The target is a bifunctional protein from Lentilactobacillus, annotated as a zinc-containing alcohol dehydrogenase; the sequence may cover just one domain.

Target sequence: MTTNEGKMNAIVINQYGDENVLTPQQVDIPTINANQLLVKVQSIGVNPIDWKTRKGLRQKRYPFDFPIILGQEMAGTVVKTGEATTGFKVDDEVIGYGTPSNRGTYAEYYAIDADQALTNHQAFRLKKQRAWGWPELPRGKPSLMPAN

Starting minibinder: DDDDDDDDDDDDDKEWFKTVAEIIKLAQKEGISLFIYLPPRSGGRYTLEDPNGNVREVDTEEELREALEEIKNQ

Predicted complex (target, then binder):
């Protein structure tokens, strides 16, 4: 009944296999619980864990149901916050690294536990302090991030 | 004047996300870690960042393949 609203584009696998199993598909936009953020994805990290999962090498640990959206790393803009989250607001620019799930980051929207996300300036200070410098980050509006 | 009401908007969205899928397929096939910055829907270049922090902008599939080959050979 609700299948025609709240859809998004994603890249899924419907079976384990080589890279040819990756296919664009529309799926539901995730709902979030009280401890999560809904993020509109603006950049996608591609990492070895993603193709190990695609190949089925982790399926005993993570017996996910298909379709599986791969990916655990992304950056984007918060579009919704769960009731119990603190320190985030709509329009915050964040980067995150989520736990394994069948609803990963290769999609337009991503639901992430708030404790797995950081604002962009915090992420760049921890990860790439010199090359990107806080006010020169290309991902967001640098305007009013005075403090941690 | 038969069919002037053209709904190309939906076709552009499909093509845009197909391109992202092809980038991901090629990177995974070659075992390349990278960060893909998505262009605005109005158009633009795809931006790729390799693990060393080097940034490349690509417009075409040929440029994409060349960029990935260079990243792989680092």
């Amino acid at each position: 009944m609700t299948t025609n609203e709240g859809k998004m584009n994603a890249i899924v696998i419907n079976q384990y296999g080589d890279e040819n199993v990756l296919t664009p598909q529309q799926v539901d936009i995730p709902t979030i619980n009280a401890n999560q953020l809904l993020v509109k994805v603006q950049s996608i990290g591609v990492n070895p864990i993603d193709w190990k999962t695609r190949k089925g090498l982790r399926q005993k640990r993570y017996p996910f149901d298909f379709p599986i959206i791969l990916g655990q790393e992304m950056a984007g803009t918060v579009v919704k916050t769960g009731e119990a989250t603190t320190g985030f607001k709509v329009d915050d620019e964040v980067i995150g690294y989520g736990t394994p799930s069948n609803r990963g980051t290769y999609a337009e929207y991503y639901a992430i536990d708030a404790d797995q996300a950081l604002t962009n300036h915090q992420a760049f200070r921890l990860k790439k302090q010199r090359a990107w410098g806080w006010p020169e980050l290309p991902r967001g509006k640098p305007s009013l991030m005075p403090a941690n | 004047d038969d069919d002037d009401d053209d709904d190309d908007d939906d076709d552009d969205d499909k093509e845009w996300f197909k391109t992202v899928a092809e980038i991901i397929k090629l990177a995974q096939k070659e075992g390349i870690s990278l960060f893909i910055y998505l262009p605005p829907r109005s158009g633009g270049r795809y931006t790729l960042e390799d693990p060393n922090g080097n940034v490349r902008e690509v417009d075409t599939e040929e440029e994409l393949r060349e960029a990935l080959e260079e990243i792989k050979n680092q």

All structures and outcomes here are computed predictions, and none has been tested experimentally.

## Round 1

Mutating the binder's strand and the loop before it with S33Y/L34F is predicted to boost binding. S33 only grazes the target, whereas Y33 rests against target N47 and hydrogen-bonds to target E73. F34 keeps the backbone hydrogen bond to target V46 and adds side-chain packing there. Either larger residue could explain the gain, which comes despite a lost salt bridge between binder R41 and target E108. This becomes the working design.

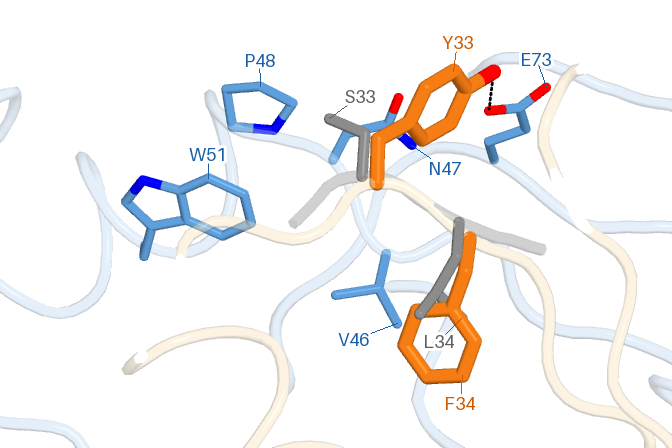
S33Y/L34F near target V46, N47 and E73, with old side chains in gray, new ones in orange and target residues in blue. In every panel, a dashed line is a polar contact in that particular model; the text follows the consensus of the predictions, so the two can differ.

## Round 2

F34I/R41K gives a poorer predicted binder. I34 retains both kinds of contact with target V46, and K41 forms a salt bridge with target E108. Binder I36 replaces I24 against V46, but the contacts do not clearly explain the decline.

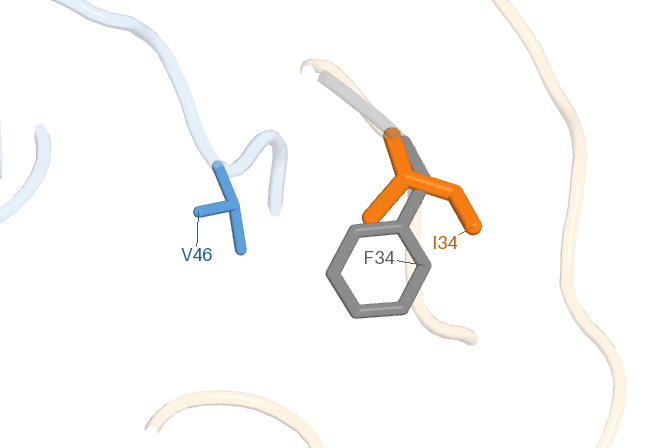
F34I beside target V46.

## Round 3

A21Q/K25R, in the binder's helix, is expected to reduce affinity sharply. Both new side chains hydrogen-bond to the target's backbone, Q21 at L22 and R25 at E19 and L22. However, the packing of A21 on target I11 disappears. A small nonpolar residue may fit this spot better, since new hydrogen bonds must repay the cost of displacing water.

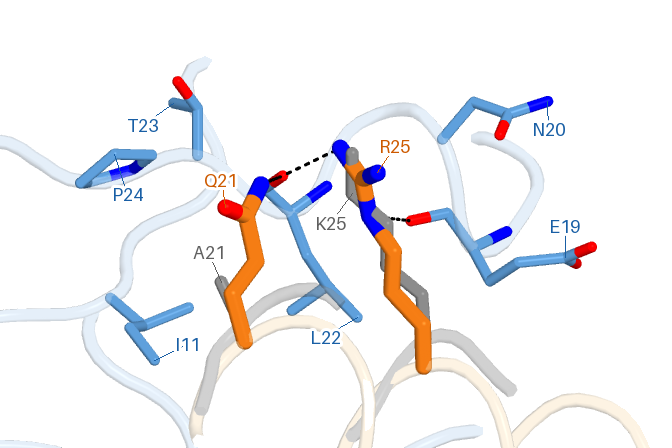
A21Q/K25R among target I11, E19, L22 and P24.

## Round 4

D13E/F17V/Q28A/Y33S underperforms badly in silico. In the helix, V17 reaches target P24 but loses the phenyl ring's contacts with target A10, A107 and E108. A28 still touches target W51 but cannot make glutamine's hydrogen bonds to target R54 and Y106. S33 gives up target E73, and E13 makes no lasting contact. The helix losses are plausible causes, though neither is isolated.

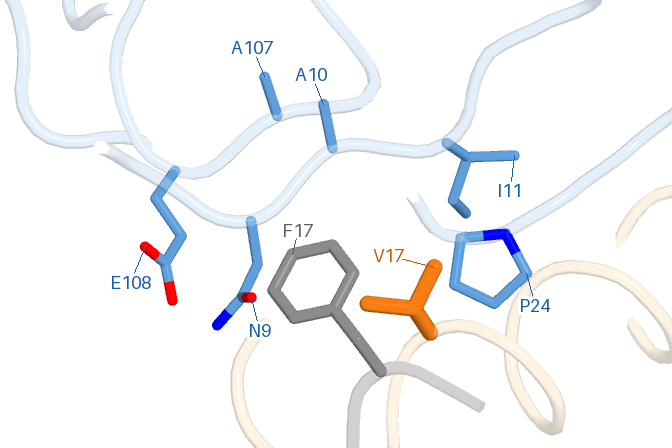
F17V with target N9, A10, I11, P24, A107 and E108.

## Round 5

With F17L/G31N, predicted binding is essentially unchanged. L17 covers target N9, I11 and P24, much as valine did, while N31 in the loop packs against target W51 and hydrogen-bonds to it. Either the ring at 17 is dispensable or new contacts offset its loss. The working design stays as it is.

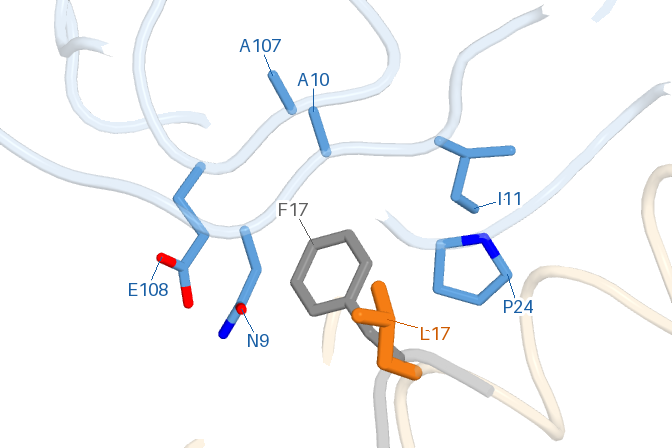
F17L with target N9, I11, P24 and their neighbors.

## Round 6

F17Y/I24Q is predicted to diminish binding greatly. The binder adopts a different pose, in which neither residue holds a steady contact. I24 had lain against target V46 and Y106, a largely nonpolar patch that probably suits an amide poorly, although this pair alone cannot separate the two mutations.

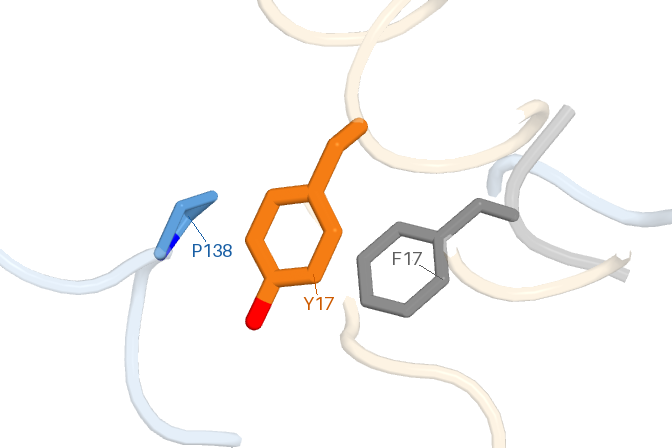
F17Y near target P138, with the old binder overlaid on the new pose.

## Round 7

Predicted binding is much reduced by Q28L/F35K, and the pose shifts. L28 packs on target W51 and R54 but, like alanine, cannot hydrogen-bond to R54 or Y106. In the strand, K35 trades phenylalanine's packing on target G45 and E73 for a salt bridge with E73. Both variants lacking Q28 fare badly, suggesting that its amide helps position the helix.

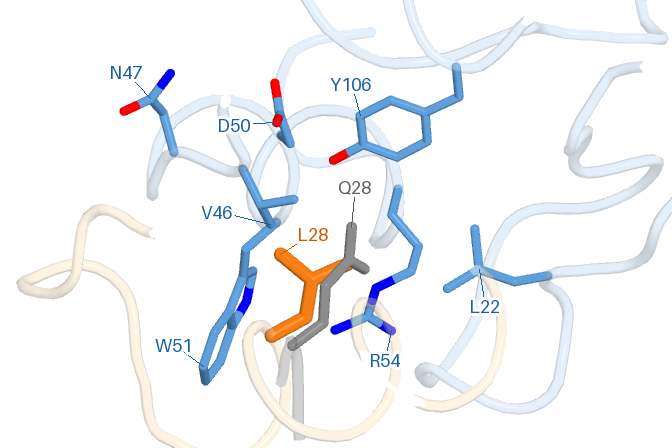
Q28L among target W51, R54 and Y106.

## Round 8

W16M/K18E/Y33S/F35K outperforms the working design in silico. K35 again pairs with target E73, while the return to S33 removes tyrosine's hydrogen bond to that same carboxylate. E18 packs on target P24, which lysine only brushed, and residue 16 has no steady contact before or after. No single mutation can take the credit, but K35 is evidently acceptable here, which points further to Q28L as the problem in round 7. All four carry forward into the new working design.

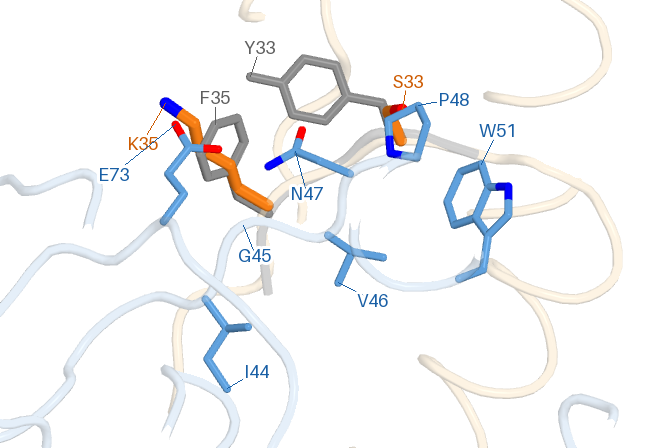
Y33S/F35K near target G45, V46, N47 and E73.

## Round 9

A21E/K25Y/G31R/S33N is expected to reduce affinity. E21 keeps alanine's contacts but puts a charge against the nonpolar target residues I11 and P24. Y25 exchanges target L22 for N20, and N33 meets target P48. R31 packs on target W51 but brings a positive charge near target K55. Either new charge could be costly.

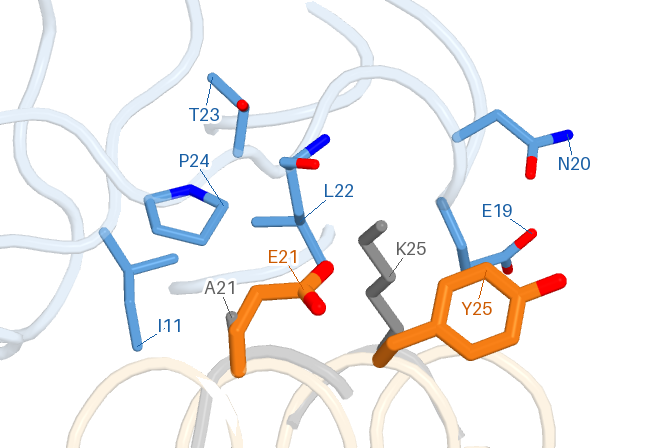
A21E/K25Y beside target I11, E19, N20, L22 and P24.

## Round 10

K25W/I32L is a far poorer predicted binder. W25 stays against target E19 and hydrogen-bonds to target N20, but leaves target L22. L32 makes only marginal contact, as isoleucine did, and binder I24 loses target V46. The bulky indole may unsettle the helix, though the contacts alone do not account for so large a drop.

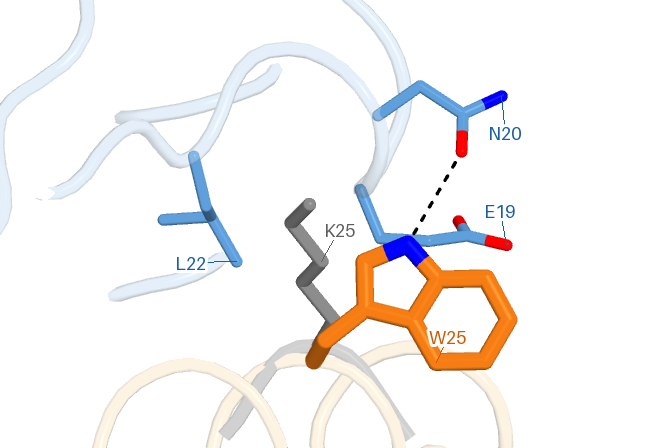
K25W with target E19, N20 and L22.

## Round 11

D13A/K25Y/F34L/K35T leaves predicted binding about level. A13 removes a negative charge near target E108, Y25 packs on target E19 and hydrogen-bonds to target N20, and L34 preserves the contacts with target V46. T35 forfeits the salt bridge to target E73. Gains and losses may cancel, but neither K25 nor K35 appears indispensable. The mutations are not kept.

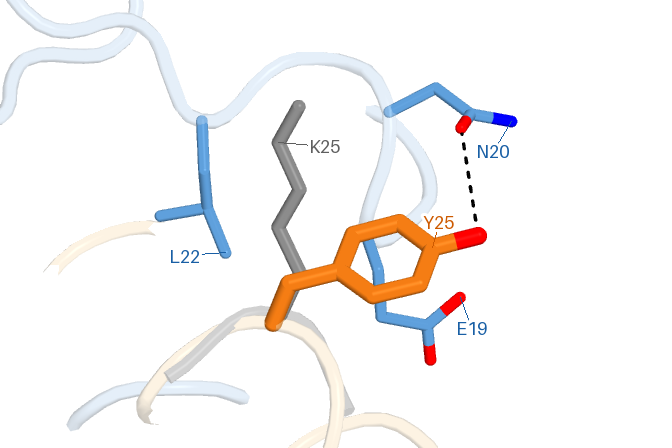
K25Y with target E19, N20 and L22.

## Round 12

F17K/E18P/F34S/L38A is predicted to diminish binding severely. K17 loses the whole target patch around I11, and P18 loses target P24. Proline also lacks the backbone NH that a helix needs. S34 and A38 keep their backbone hydrogen bonds to target V46 and Q42, although S34 no longer packs on V46. These bonds alone seem unable to make up for the lost side-chain contacts.

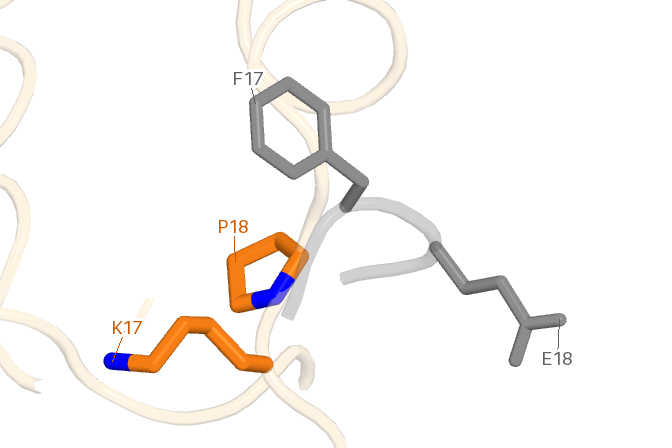
F17K/E18P, with the old binder overlaid on the new pose.

## Round 13

Predicted binding is reduced with F17M/E18A/I24V/K29Q. M17 retains target N9, A10 and I11 but misses A107 and E108. A18 scarcely reaches target P24, and V24 keeps target Y106 but not V46. Q29 packs on target E19, as lysine did. Several small losses along the helix probably add up.

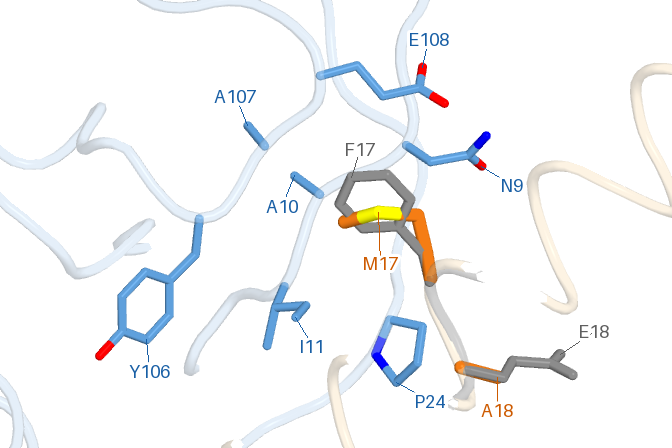
F17M/E18A near target N9, I11, P24, A107 and E108.

## Round 14

F17I/A21K/L26A/Y37F underperforms by a wide margin in silico. The binder docks differently: I17 and K21 have no stable partners, A26 now meets target I11, and F37 takes up backbone pairing with target I44 and V46. This is another predicted loss involving a long polar residue at 21, consistent with limited room there.

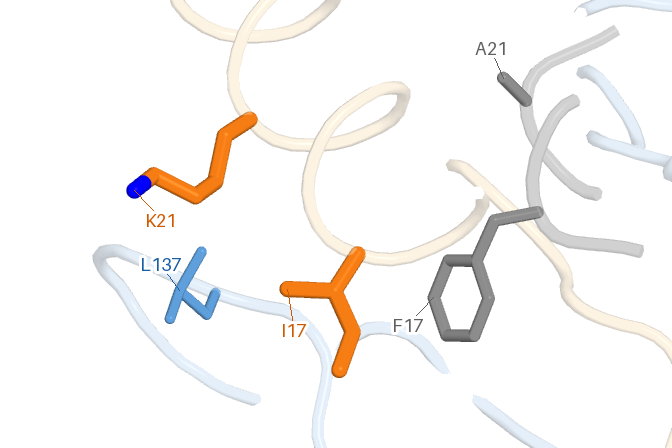
F17I/A21K near target L137, with the old binder overlaid on the new pose.

## Round 15

D5S/D13R makes no appreciable difference to predicted binding. Residue 5 has no steady contact in either form. R13 turns a like-charge encounter with target E108 into a salt bridge, but such pairs often contribute little when water can screen them. The working design is retained.

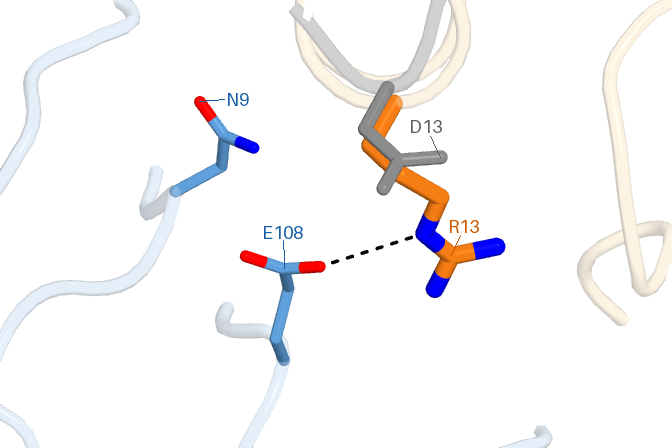
D13R beside target N9 and E108.

## Round 16

K14M/K29F/S33R/L38E is expected to reduce affinity drastically. The variant cannot be placed on the target with confidence, so its contacts cannot be interpreted. Previously K29 packed on target E19 and L38 hydrogen-bonded to the backbone of target Q42. A charge at 38, near target I11 and I44, might be unfavorable, but the cause is unresolved.

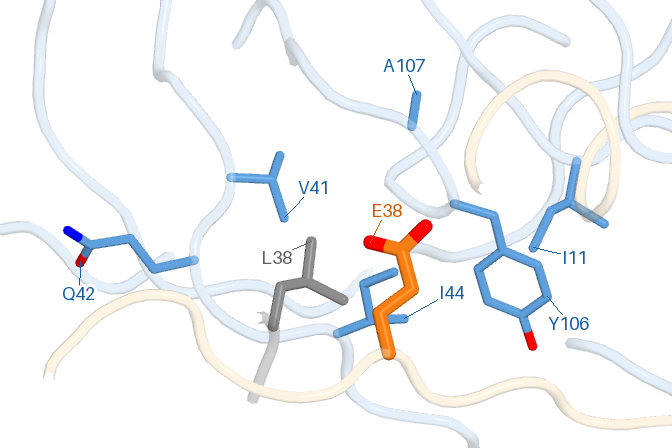
L38E near target I11, Q42 and I44, with the variant overlaid on the earlier design's pose.

## Round 17

F17Y/G31K performs about as well as the working design in silico and is not adopted. Y17 packs on target N9, A107 and E108, giving up A10 and I11. K31 gains target W51 but lies near the like-charged target K55. Tyrosine is tolerated here, which suggests that I24Q drove the loss in round 6.

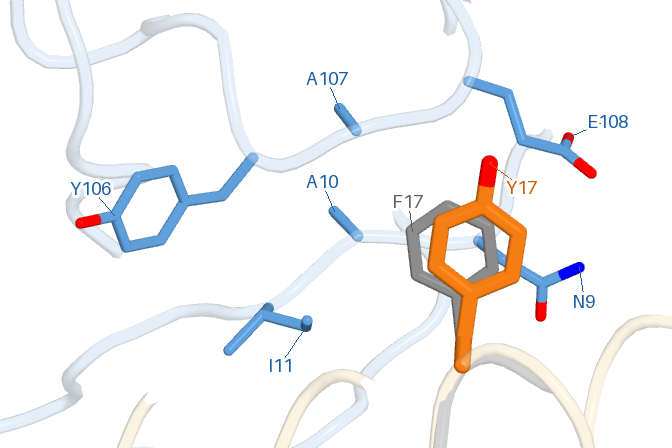
F17Y among target N9, I11, A107 and E108.

## What the predictions favor

The best design is that of round 8, a better predicted binder than the start, with a confidently modelled interface. It differs from the start by W16M/K18E/L34F/F35K.

Final sequence: DDDDDDDDDDDDDKEMFETVAEIIKLAQKEGISFKIYLPPRSGGRYTLEDPNGNVREVDTEEELREALEEIKNQ

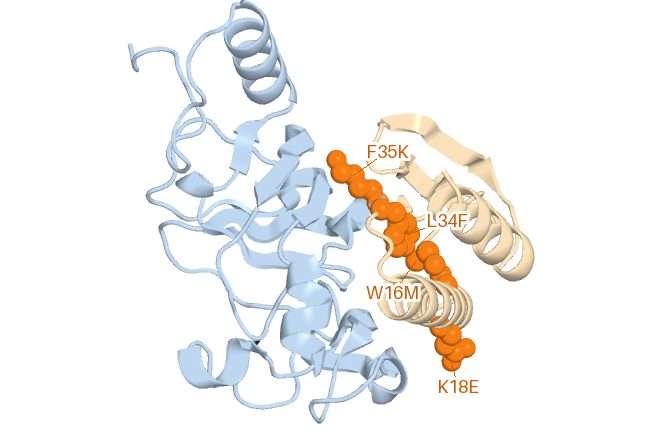
The final complex, with the target in pale blue, the binder in pale orange and side chains that differ from the start as orange spheres.

The predictions favor a binder strand whose backbone at 34, 36 and 38 pairs with target V46, I44 and Q42. Phenylalanine or leucine at 34 covers V46, and lysine at 35 complements target E73, although that salt bridge appears optional.

On the binder's helix, they favor a large hydrophobic or aromatic residue at 17 for the target patch around N9 and I11, alanine at 21 against target I11 and P24, and isoleucine at 24 against target V46 and Y106. Glutamine at 28 supplies hydrogen bonds to target R54 and Y106, while lysine or tyrosine at 25 suits the target loop around E19.

Because mutations were made in groups, the cautions are inferences. The predictions argue against long polar side chains at 21, polar ones at 24, nonpolar replacements at 28, and lysine or β-branched residues at 17. Tryptophan at 25 and proline within the helix also accompany large predicted losses, and extra salt bridges to target E108 bring no evident benefit.